Student: The target is TsaE from Thiomicrorhabdus, the ATPase subunit of the tRNA threonylcarbamoyltransferase complex.

Target sequence: MFQLCTEIELLDESESIDFAGFIAGLVDEMNGFEKGMIFYLYGDLGAGKSFFSRAFVQYYIPGQKVKSPTYTIVESYNFSTNTIHHLDLYRLCDPEELEYLAVRDLLKENFVALIEWPQKGAPILPPADVEFEFVYAPQGRIVKIKSISEKGKSLVEKIMLKTQ

Starting minibinder: MDERIKKAFFEVLDALVKSLSKDLDADEELVRKILLEFFAENYDELLEKLEEYIEEFEDEEDIDYIDFFAEFYFEHSDEVIRRVREEKERQ

The two are predicted to dock like this:
């Protein structure tokens, strides 16, 4: 499969919030929740992964308190017929713990999954549709976006059309 | 500051030093100095927000101090990045 890649500069917190809403809006346009969509979130501590996750959830559920589920591994947020699953694998010791948590049963329909530190869950995690990588830059941050699946390619194409 | 909080702070500090030094092509010693100055300058806000963050948890064992420090940094990161860039250019 041919992967699409793009980058977006995020100069401050306001632009990071706008970016989360921009992605959420595109997910809505393509009915991305229906069959599920999996986002892998890469980046160092403090690079913006948890900020993106919080802003994405709050786009759908304004005022929802969101904190990284580092110790609980999974926190789920329900709205309408959809669910956002927020996973943080930073402290995952053994990928087999994901089998015990029945993560695959969570990721069937009407969801978006936001997975921080996804490399910790290999090879048990289902593959991503899109990968986001948050990195520092001289004037702020850059989010690098890469499609993995055909559904992910559709999202990245929409991103590129609206930002280029 | 209890031992878990201190350990989390230094874990985040070390991670930030490595990532900022790499991504901004700056000396780790310079980045560490700037980060320490940043946390010291914002210590009162840090304590206030830490107390608020702790209150959001029902169980003390679930408090994620690493997440707290990383998010606190992120919310001020534009200033830190600017200082690193400016000091790097002076060198």
């Amino acid at each position: 499969m041919f992967q699409l890649c793009t980058e977006i500069e995020l100069l401050d917190e306001s632009e990071s919030i706008d970016f989360a809403g921009f992605i959420a809006g595109l997910v809505d346009e393509m009915n991305g929740f229906e069959k599920g969509m999996i986002f892998y979130l890469y980046g160092d501590l403090g690079a913006g992964k948890s900020f993106f996750s919080r802003a994405f959830v709050q786009y759908y559920i304004p005022g929802q308190k969101v904190k990284s589920p580092t110790y609980t591994i999974v926190e789920s947020y329900n709205f309408s017929t959809n669910t956002i699953h927020h996973l943080d694998l930073y402290r995952l010791c053994d990928p087999e713990e994901l089998e015990y948590l029945a993560v695959r049963d969570l990721l069937k329909e009407n969801f978006v999954a936001l997975i921080e530190w996804p490399q910790k869950g290999a090879p048990i995690l289902p593959p991503a549709d899109v990968e986001f990588e948050f990195v520092y830059a001289p004037q702020g941050r850059i989010v690098k976006i890469k499609s993995i699946s055909e559904k992910g390619k559709s999202l990245v194409e929409k991103i590129m059309l609206k930002t280029q | 500051m209890d031992e878990r909080i201190k350990k989390a702070f230094f874990e985040v500090l070390d991670a930030l030093v490595k990532s900022l030094s790499k991504d901004l092509d700056a000396d780790e010693e310079l980045v560490r100095k700037i980060l320490l100055e940043f946390f010291a300058e914002n210590y009162d806000e840090l304590l206030e927000k830490l107390e608020e963050y702790i209150e959001e948890f029902e169980d003390e064992e679930d408090i994620d101090y690493i997440d707290f420090f990383a998010e606190f940094y992120f919310e001020h990161s534009d200033e830190v990045i600017r200082r690193v860039r400016e000091e790097k250019e002076r060198q």

Tutor: All structures and binding effects here are computed estimates that only experiments could confirm.

Student: Binder Asp62 grazes target Tyr71, and Ala70, in the binder's third helix, rests on target Leu45. How does mutating Asp62 to Met and Ala70 to Tyr affect the design?

Tutor: It probably falls far short of the starting design, which remains our template. No reliable bound arrangement emerges; the tyrosine may be too large for alanine's space.

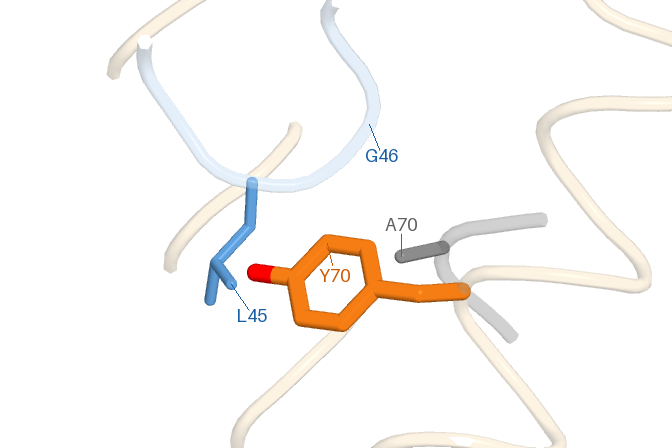
Ala70 to Tyr near target Leu45 and Gly46, with the old side chain gray, the new orange and target residues blue. These views use one predicted model apiece and draw its polar contacts as dashes; some don't hold up in repeat predictions, and the text doesn't count them.

Student: Binder Ile66 lies against target Leu45 and Tyr90, and Asp67 against target Ser68. Is Ile66 to Val with Asp67 to Tyr predicted to bind more strongly?

Tutor: Yes, predicted binding improves, and this becomes the template. Valine keeps both partners, tyrosine adds target Ser50, and binder Asp64 and Glu75 gain salt bridges to target Arg91 and Arg54. Broader packing and charge pairing may both contribute.

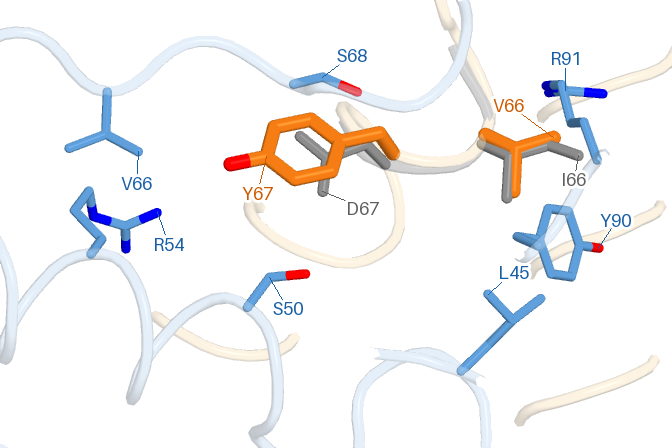
Ile66 to Val and Asp67 to Tyr, with target Leu45, Ser50, Ser68 and Tyr90.

Student: Binder Leu20 touches target Tyr136, Ile63 skims target Tyr71, and Ile81 meets target Tyr136 and Gly140. What do Leu20 to Ile, Ile63 to Arg and Ile81 to Ser do to the complex?

Tutor: They are predicted to weaken it. The first two keep their contacts, but serine hardly reaches the target, and binder Glu75 and Asp78 lose salt bridges. Together, those losses may loosen the third helix's hold.

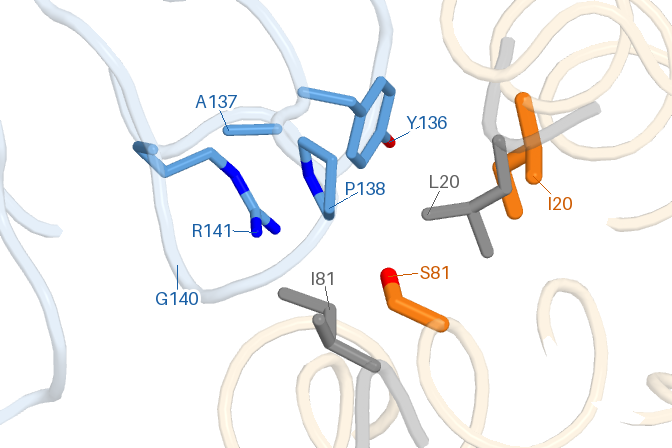
Ile81 to Ser and Leu20 to Ile, with target Tyr136, Pro138 and Gly140.

Student: Binder Tyr67 covers target Ser50 and Ser68, and Ile81 still meets target Tyr136 and Gly140. Does binding get worse or better with Tyr67 to Thr and Ile81 to His?

Tutor: Worse, by the prediction. Histidine hydrogen-bonds to the backbone of target Ala137, but threonine only brushes target Ser68 and Thr70. It is probably too short to replace the ring's packing.

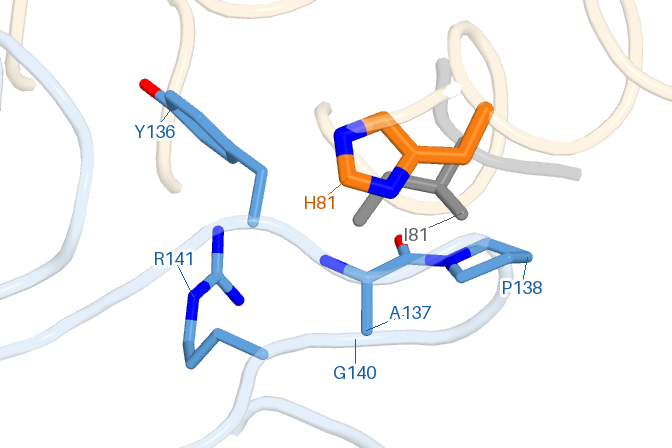
Ile81 to His beside target Tyr136 and Ala137.

Student: Binder Glu61 has no lasting contact, Glu71 pairs with target Arg54, and Phe74 sits against target Ala47, Gly48, Phe51 and Arg141. Will Glu61 to Val, Glu71 to Met and Phe74 to Met make binding worse?

Tutor: Yes, worse in the model. Both methionines reach target Phe51, but the salt bridge at 71 goes, as does binder Asp64's to target Arg91. Flexible, neutral chains may substitute poorly for a charge and a flat ring.

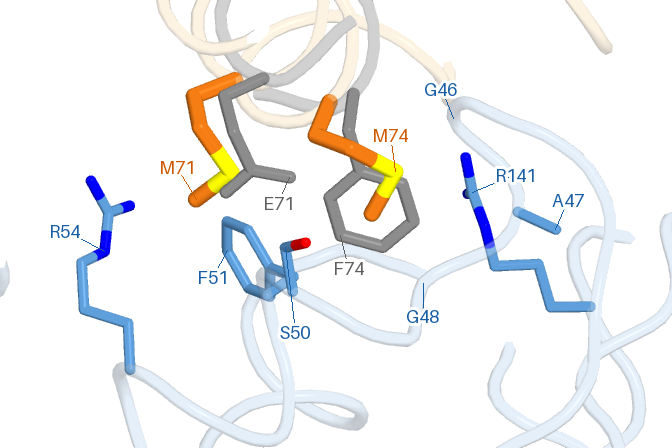
Phe74 to Met and Glu71 to Met, with target Phe51, Arg54 and Arg141.

Student: Binder Glu56 pairs with target Lys65, Tyr67 covers target Ser50 and Ser68, and Arg85 hydrogen-bonds to target Pro138's backbone. Suppose I claim that Glu56 to Gln, Tyr67 to Met and Arg85 to Met improve binding. Agree or disagree?

Tutor: Agree, as a prediction, and this is the new template. Gln56 gives up the salt bridge, but Met67 reaches target Leu45, Ser68, Thr70 and Tyr90, while Met85 leans on the proline. The added nonpolar contact plausibly outweighs the lost polar bonds.

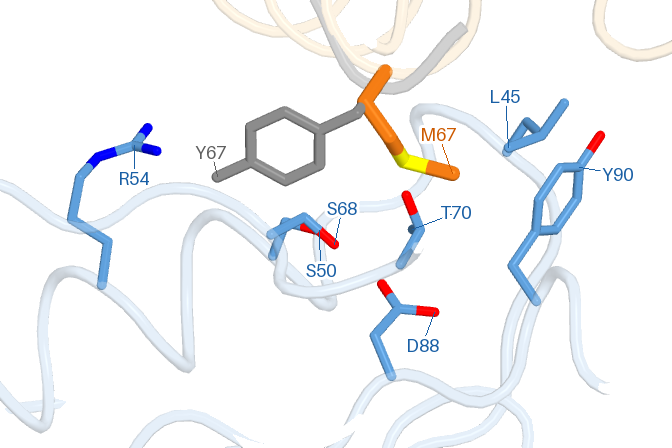
Tyr67 to Met among target Leu45, Ser68, Thr70 and Tyr90.

Student: Binder Phe57 touches target Lys67, Glu61 grazes target Tyr71, and Ala70 rests on target Leu45. How do Phe57 to Leu, Glu61 to Asp and Ala70 to Ile compare with the template?

Tutor: The mutant probably underperforms it badly. Ile70 adds target Gly46, but Leu57 loses contact, and binder Val66 comes off target Leu45 and Tyr90. As with tyrosine, bulk at 70 may wedge the helix away.

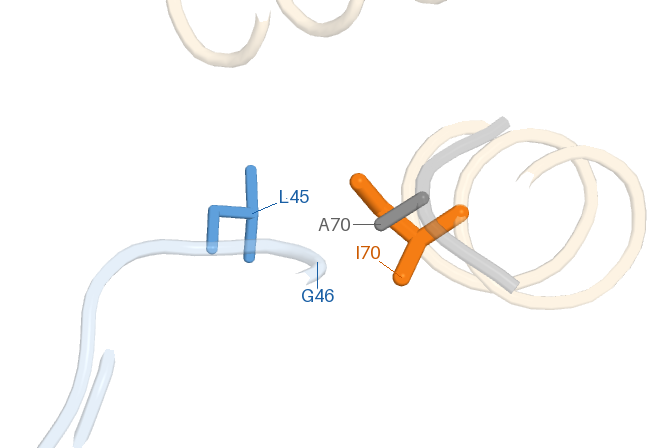
Ala70 to Ile beside target Leu45 and Gly46.

Student: Binder Ser19 meets target Asp44 and Tyr136, Ile54 has no regular partner, and Val66 touches target Leu45 and Tyr90. Are Ser19 to Ala, Ile54 to Glu and Val66 to His predicted to strengthen binding?

Tutor: No, modelled binding is much weaker. Alanine keeps serine's neighbors and Glu54 stays out of contact, but histidine abandons both of valine's partners, and binder Glu11 loses its hydrogen bond to target Tyr90. A polar ring seems ill suited to this greasy patch.

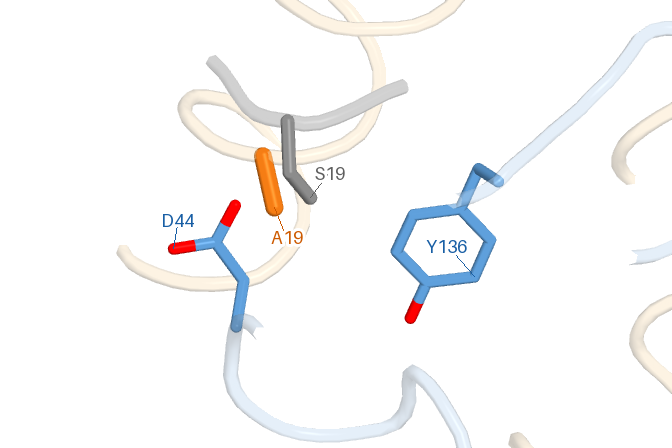
Ser19 to Ala near target Asp44 and Tyr136.

Student: Asp62, in a binder loop, only brushes target Tyr71. What does Asp62 to Glu alone do to the complex?

Tutor: It is predicted to strengthen it, so Glu62 joins the template. The longer side chain still only brushes that tyrosine, and the contacts don't explain the gain.

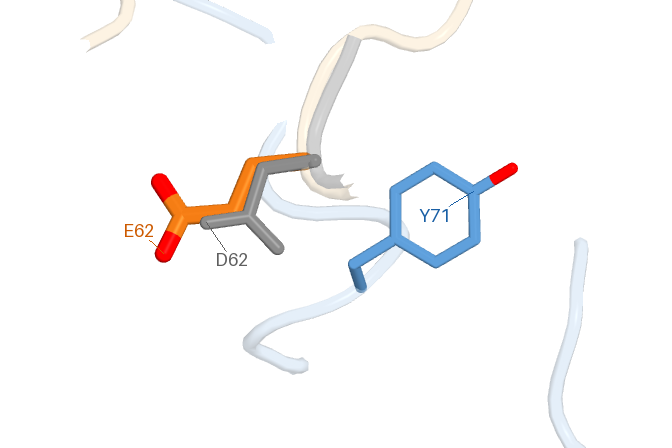
Asp62 to Glu beside target Tyr71.

Student: Binder Met67 spans target Leu45, Ser68, Thr70 and Tyr90, Glu75 pairs with target Arg54, and Ile81 touches target Pro138 and Gly140. Is binding worse or better with Met67 to Tyr, Glu75 to Leu and Ile81 to Ser?

Tutor: Worse is the expectation. Tyrosine hydrogen-bonds to target Arg54 but leaves target Leu45, Thr70 and Tyr90. Leucine cannot form the salt bridge, and serine makes only glancing contact. One new bond at 67 apparently cannot repay these losses.

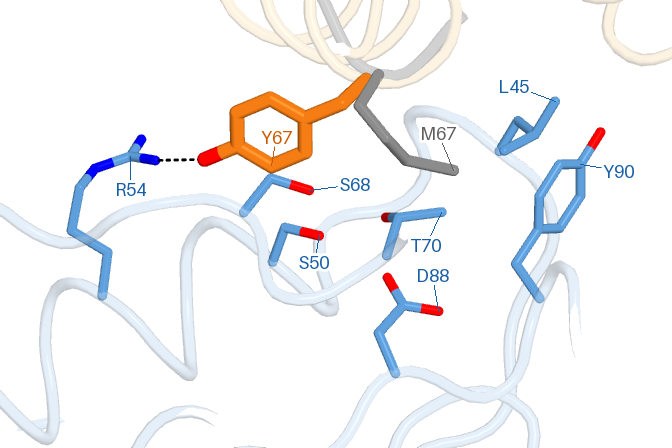
Met67 to Tyr, with target Leu45, Arg54, Ser68 and Tyr90.

Student: Binder Ser19 adjoins target Asp44, while Asp78 contacts target Asp12 and Glu13 and pairs with target Arg141. Will Ser19 to Glu with Asp78 to Glu bind worse?

Tutor: Yes, far worse in the prediction, with no trustworthy placement of the binder. Repulsion between Glu19 and target Asp44 is one possible cause.

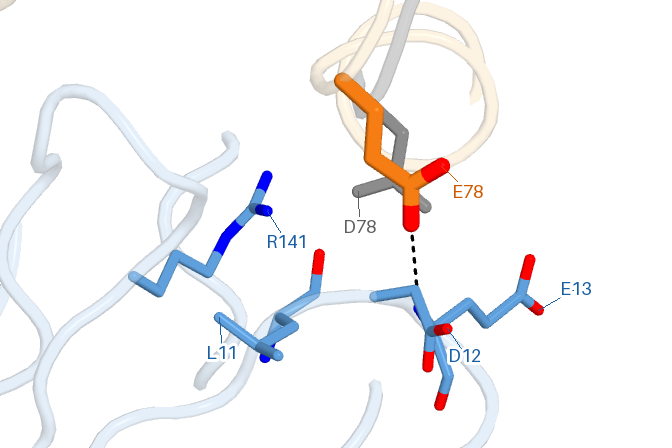
Asp78 to Glu near target Asp12, Glu13 and Arg141.

Student: Binder Ile63 skims target Tyr71, and Val66 sits against target Leu45 and Tyr90. Say Ile63 to Trp with Val66 to Tyr makes a better binder. Do you agree?

Tutor: I disagree; computed binding is far worse. Tryptophan adds no contact. Tyr66 hydrogen-bonds to target Tyr90, but binder Glu11 loses its own bond there, and Met67 leaves target Leu45 and Thr70. The large ring probably crowds its neighbors.

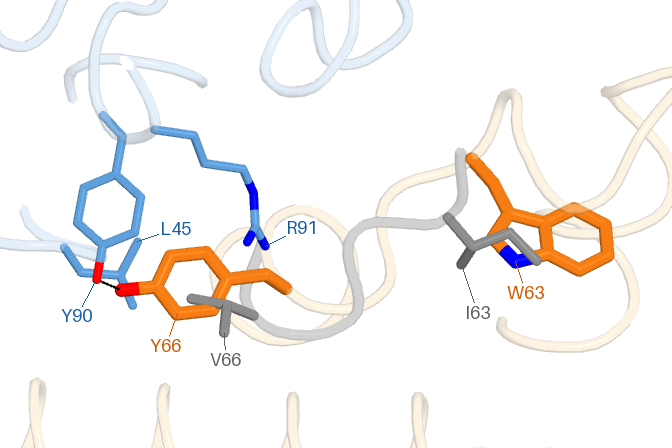
Val66 to Tyr and Ile63 to Trp, with target Leu45, Tyr90 and Arg91.

Student: Binder Ala15 touches target Leu45, Asp78 pairs with target Arg141, and Ile81 meets target Pro138 and Gly140. How do Ala15 to Ser, Asp78 to Asn and Ile81 to Ser fare?

Tutor: This mutant probably outperforms the template, and replaces it. Ser15 contacts the leucine more lightly, and Ser81 keeps the proline. Asn78 trades the salt bridge for hydrogen bonds to the backbones of target Leu11 and Gly140, perhaps because an amide can donate as well as accept. Ser81 also appears in two losing mutants, so its own contribution is unclear.

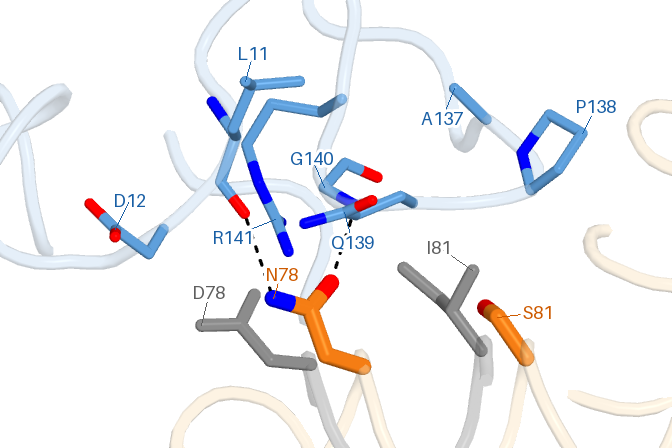
Asp78 to Asn and Ile81 to Ser, with target Leu11, Pro138, Gly140 and Arg141.

Student: Binder Leu24 lies on target Ala137 and Pro138. Binder Asp64 touches target Tyr71 and bonds to target Thr70 and Arg91. Is Leu24 to Met with Asp64 to Ser predicted to bind more strongly?

Tutor: No, the model has it binding much more weakly. Methionine scarcely reaches leucine's partners, and serine keeps only the tyrosine. Losing both a hydrogen bond and a salt bridge may unmoor the binder's loop.

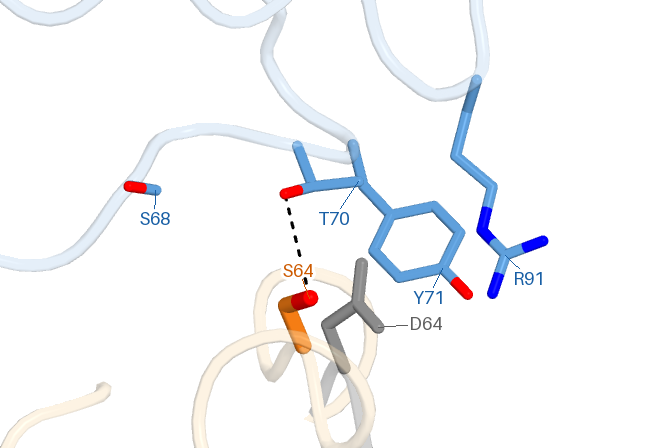
Asp64 to Ser near target Thr70, Tyr71 and Arg91.

Student: Binder Leu16 grazes target Leu45 and Tyr136, Leu24 meets target Ala137 and Pro138, and Val66 meets target Leu45 and Tyr90. What do Leu16 to Tyr, Leu24 to Phe and Val66 to Ile do to the complex?

Tutor: They are expected to weaken it greatly, and no dependable bound structure emerges. The starting design accommodates Ile66, so suspicion falls more on the two aromatic rings, which may overfill the space along the first helix.

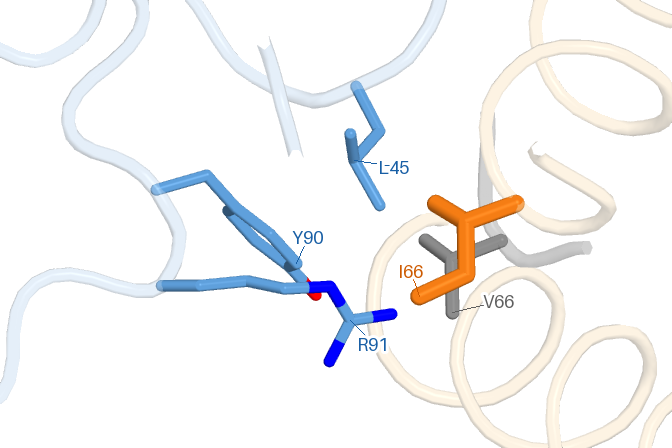
Val66 to Ile beside target Leu45 and Tyr90.

Student: Binder Gln56 has no persistent contact, Met67 spans target Leu45, Ser68, Thr70 and Tyr90, and Phe74 nestles against target Gly46 through Gly48 and Phe51. Is binding worse or better with Gln56 to Glu, Met67 to Asp and Phe74 to Tyr?

Tutor: Worse, according to the model. Glu56 regains its salt bridge to target Lys65, and Tyr74 keeps most of the ring's contacts, but Asp67 only skims the surface. Losing methionine's packing seems the likeliest cost.

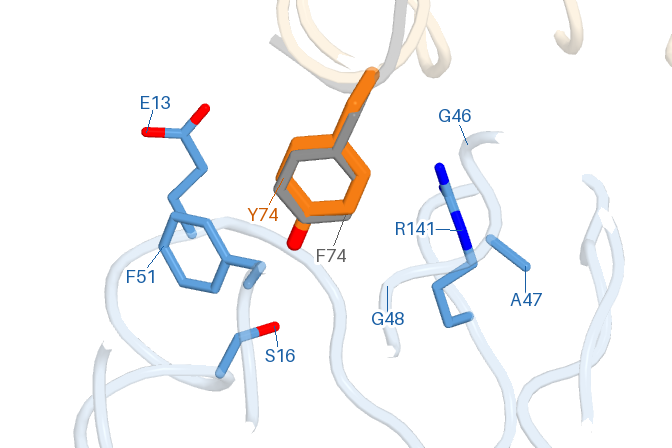
Phe74 to Tyr among target Ala47, Gly48, Phe51 and Arg141.

Student: Binder Ser19 touches target Tyr136 and hydrogen-bonds to target Asp44, which also pairs with binder Lys22. Will Ser19 to Gly with Lys22 to Arg bind worse?

Tutor: No, it is predicted to bind better, and both mutations are kept. Glycine gives up the hydrogen bond, while arginine preserves the salt bridge. Binder Leu16 now presses on target Tyr136, and Ser81 bonds to target Ala137's backbone. Removing a side chain may let the helix settle more snugly.

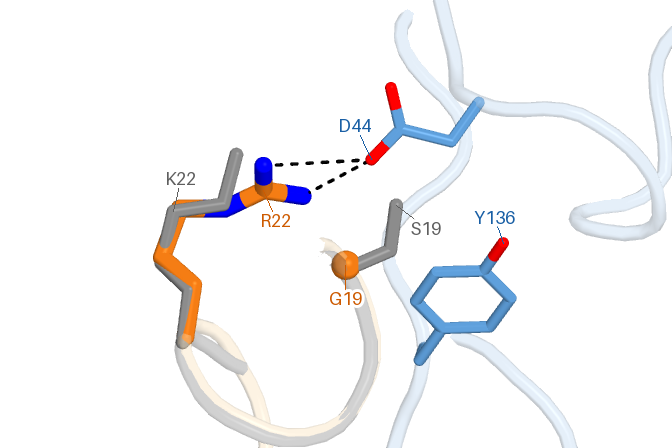
Ser19 to Gly and Lys22 to Arg, with target Asp44 and Tyr136.

Student: Which design is best overall?

Tutor: That mutant, predicted to bind far better than the starting design: MDERIKKAFFEVLDSLVKGLSRDLDADEELVRKILLEFFAENYDELLEKLEEYIEQFEDEEEIDYVMFFAEFYFEHSNEVSRRVMEEKERQ

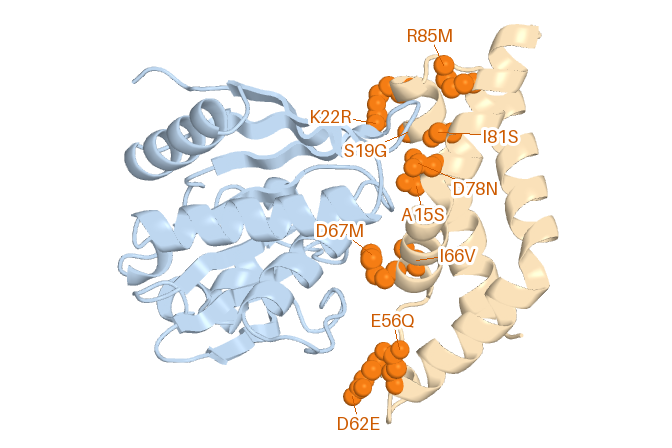
The final complex, with the target pale blue, the binder pale orange and side chains that differ from the start as orange spheres.

Student: What does this target want from a binder?

Tutor: The predictions favor closely fitted nonpolar side chains around target Leu45 and Tyr90: compact Val66, flexible Met67 and tiny Ala70 on the binder's third helix. Further along, they favor Phe74's ring against target Gly46 through Gly48 and Phe51. On the first helix, Leu16, Leu20 and Leu24 cover target Tyr136 through Pro138, with glycine at 19.

Polar contacts surround that core. Binder Glu11 bonds to target Tyr90, Arg22 to target Asp44, Asp64 to target Thr70 and Arg91, and Glu71 to target Arg54, while Asn78 and Ser81 engage the target's backbone.

Most mutations come in groups, so individual preferences remain inferences. Still, the predictions argue against bulk at binder position 70, rings at 66, short polar residues at 67, an acid at 19, and removing the charge at 64.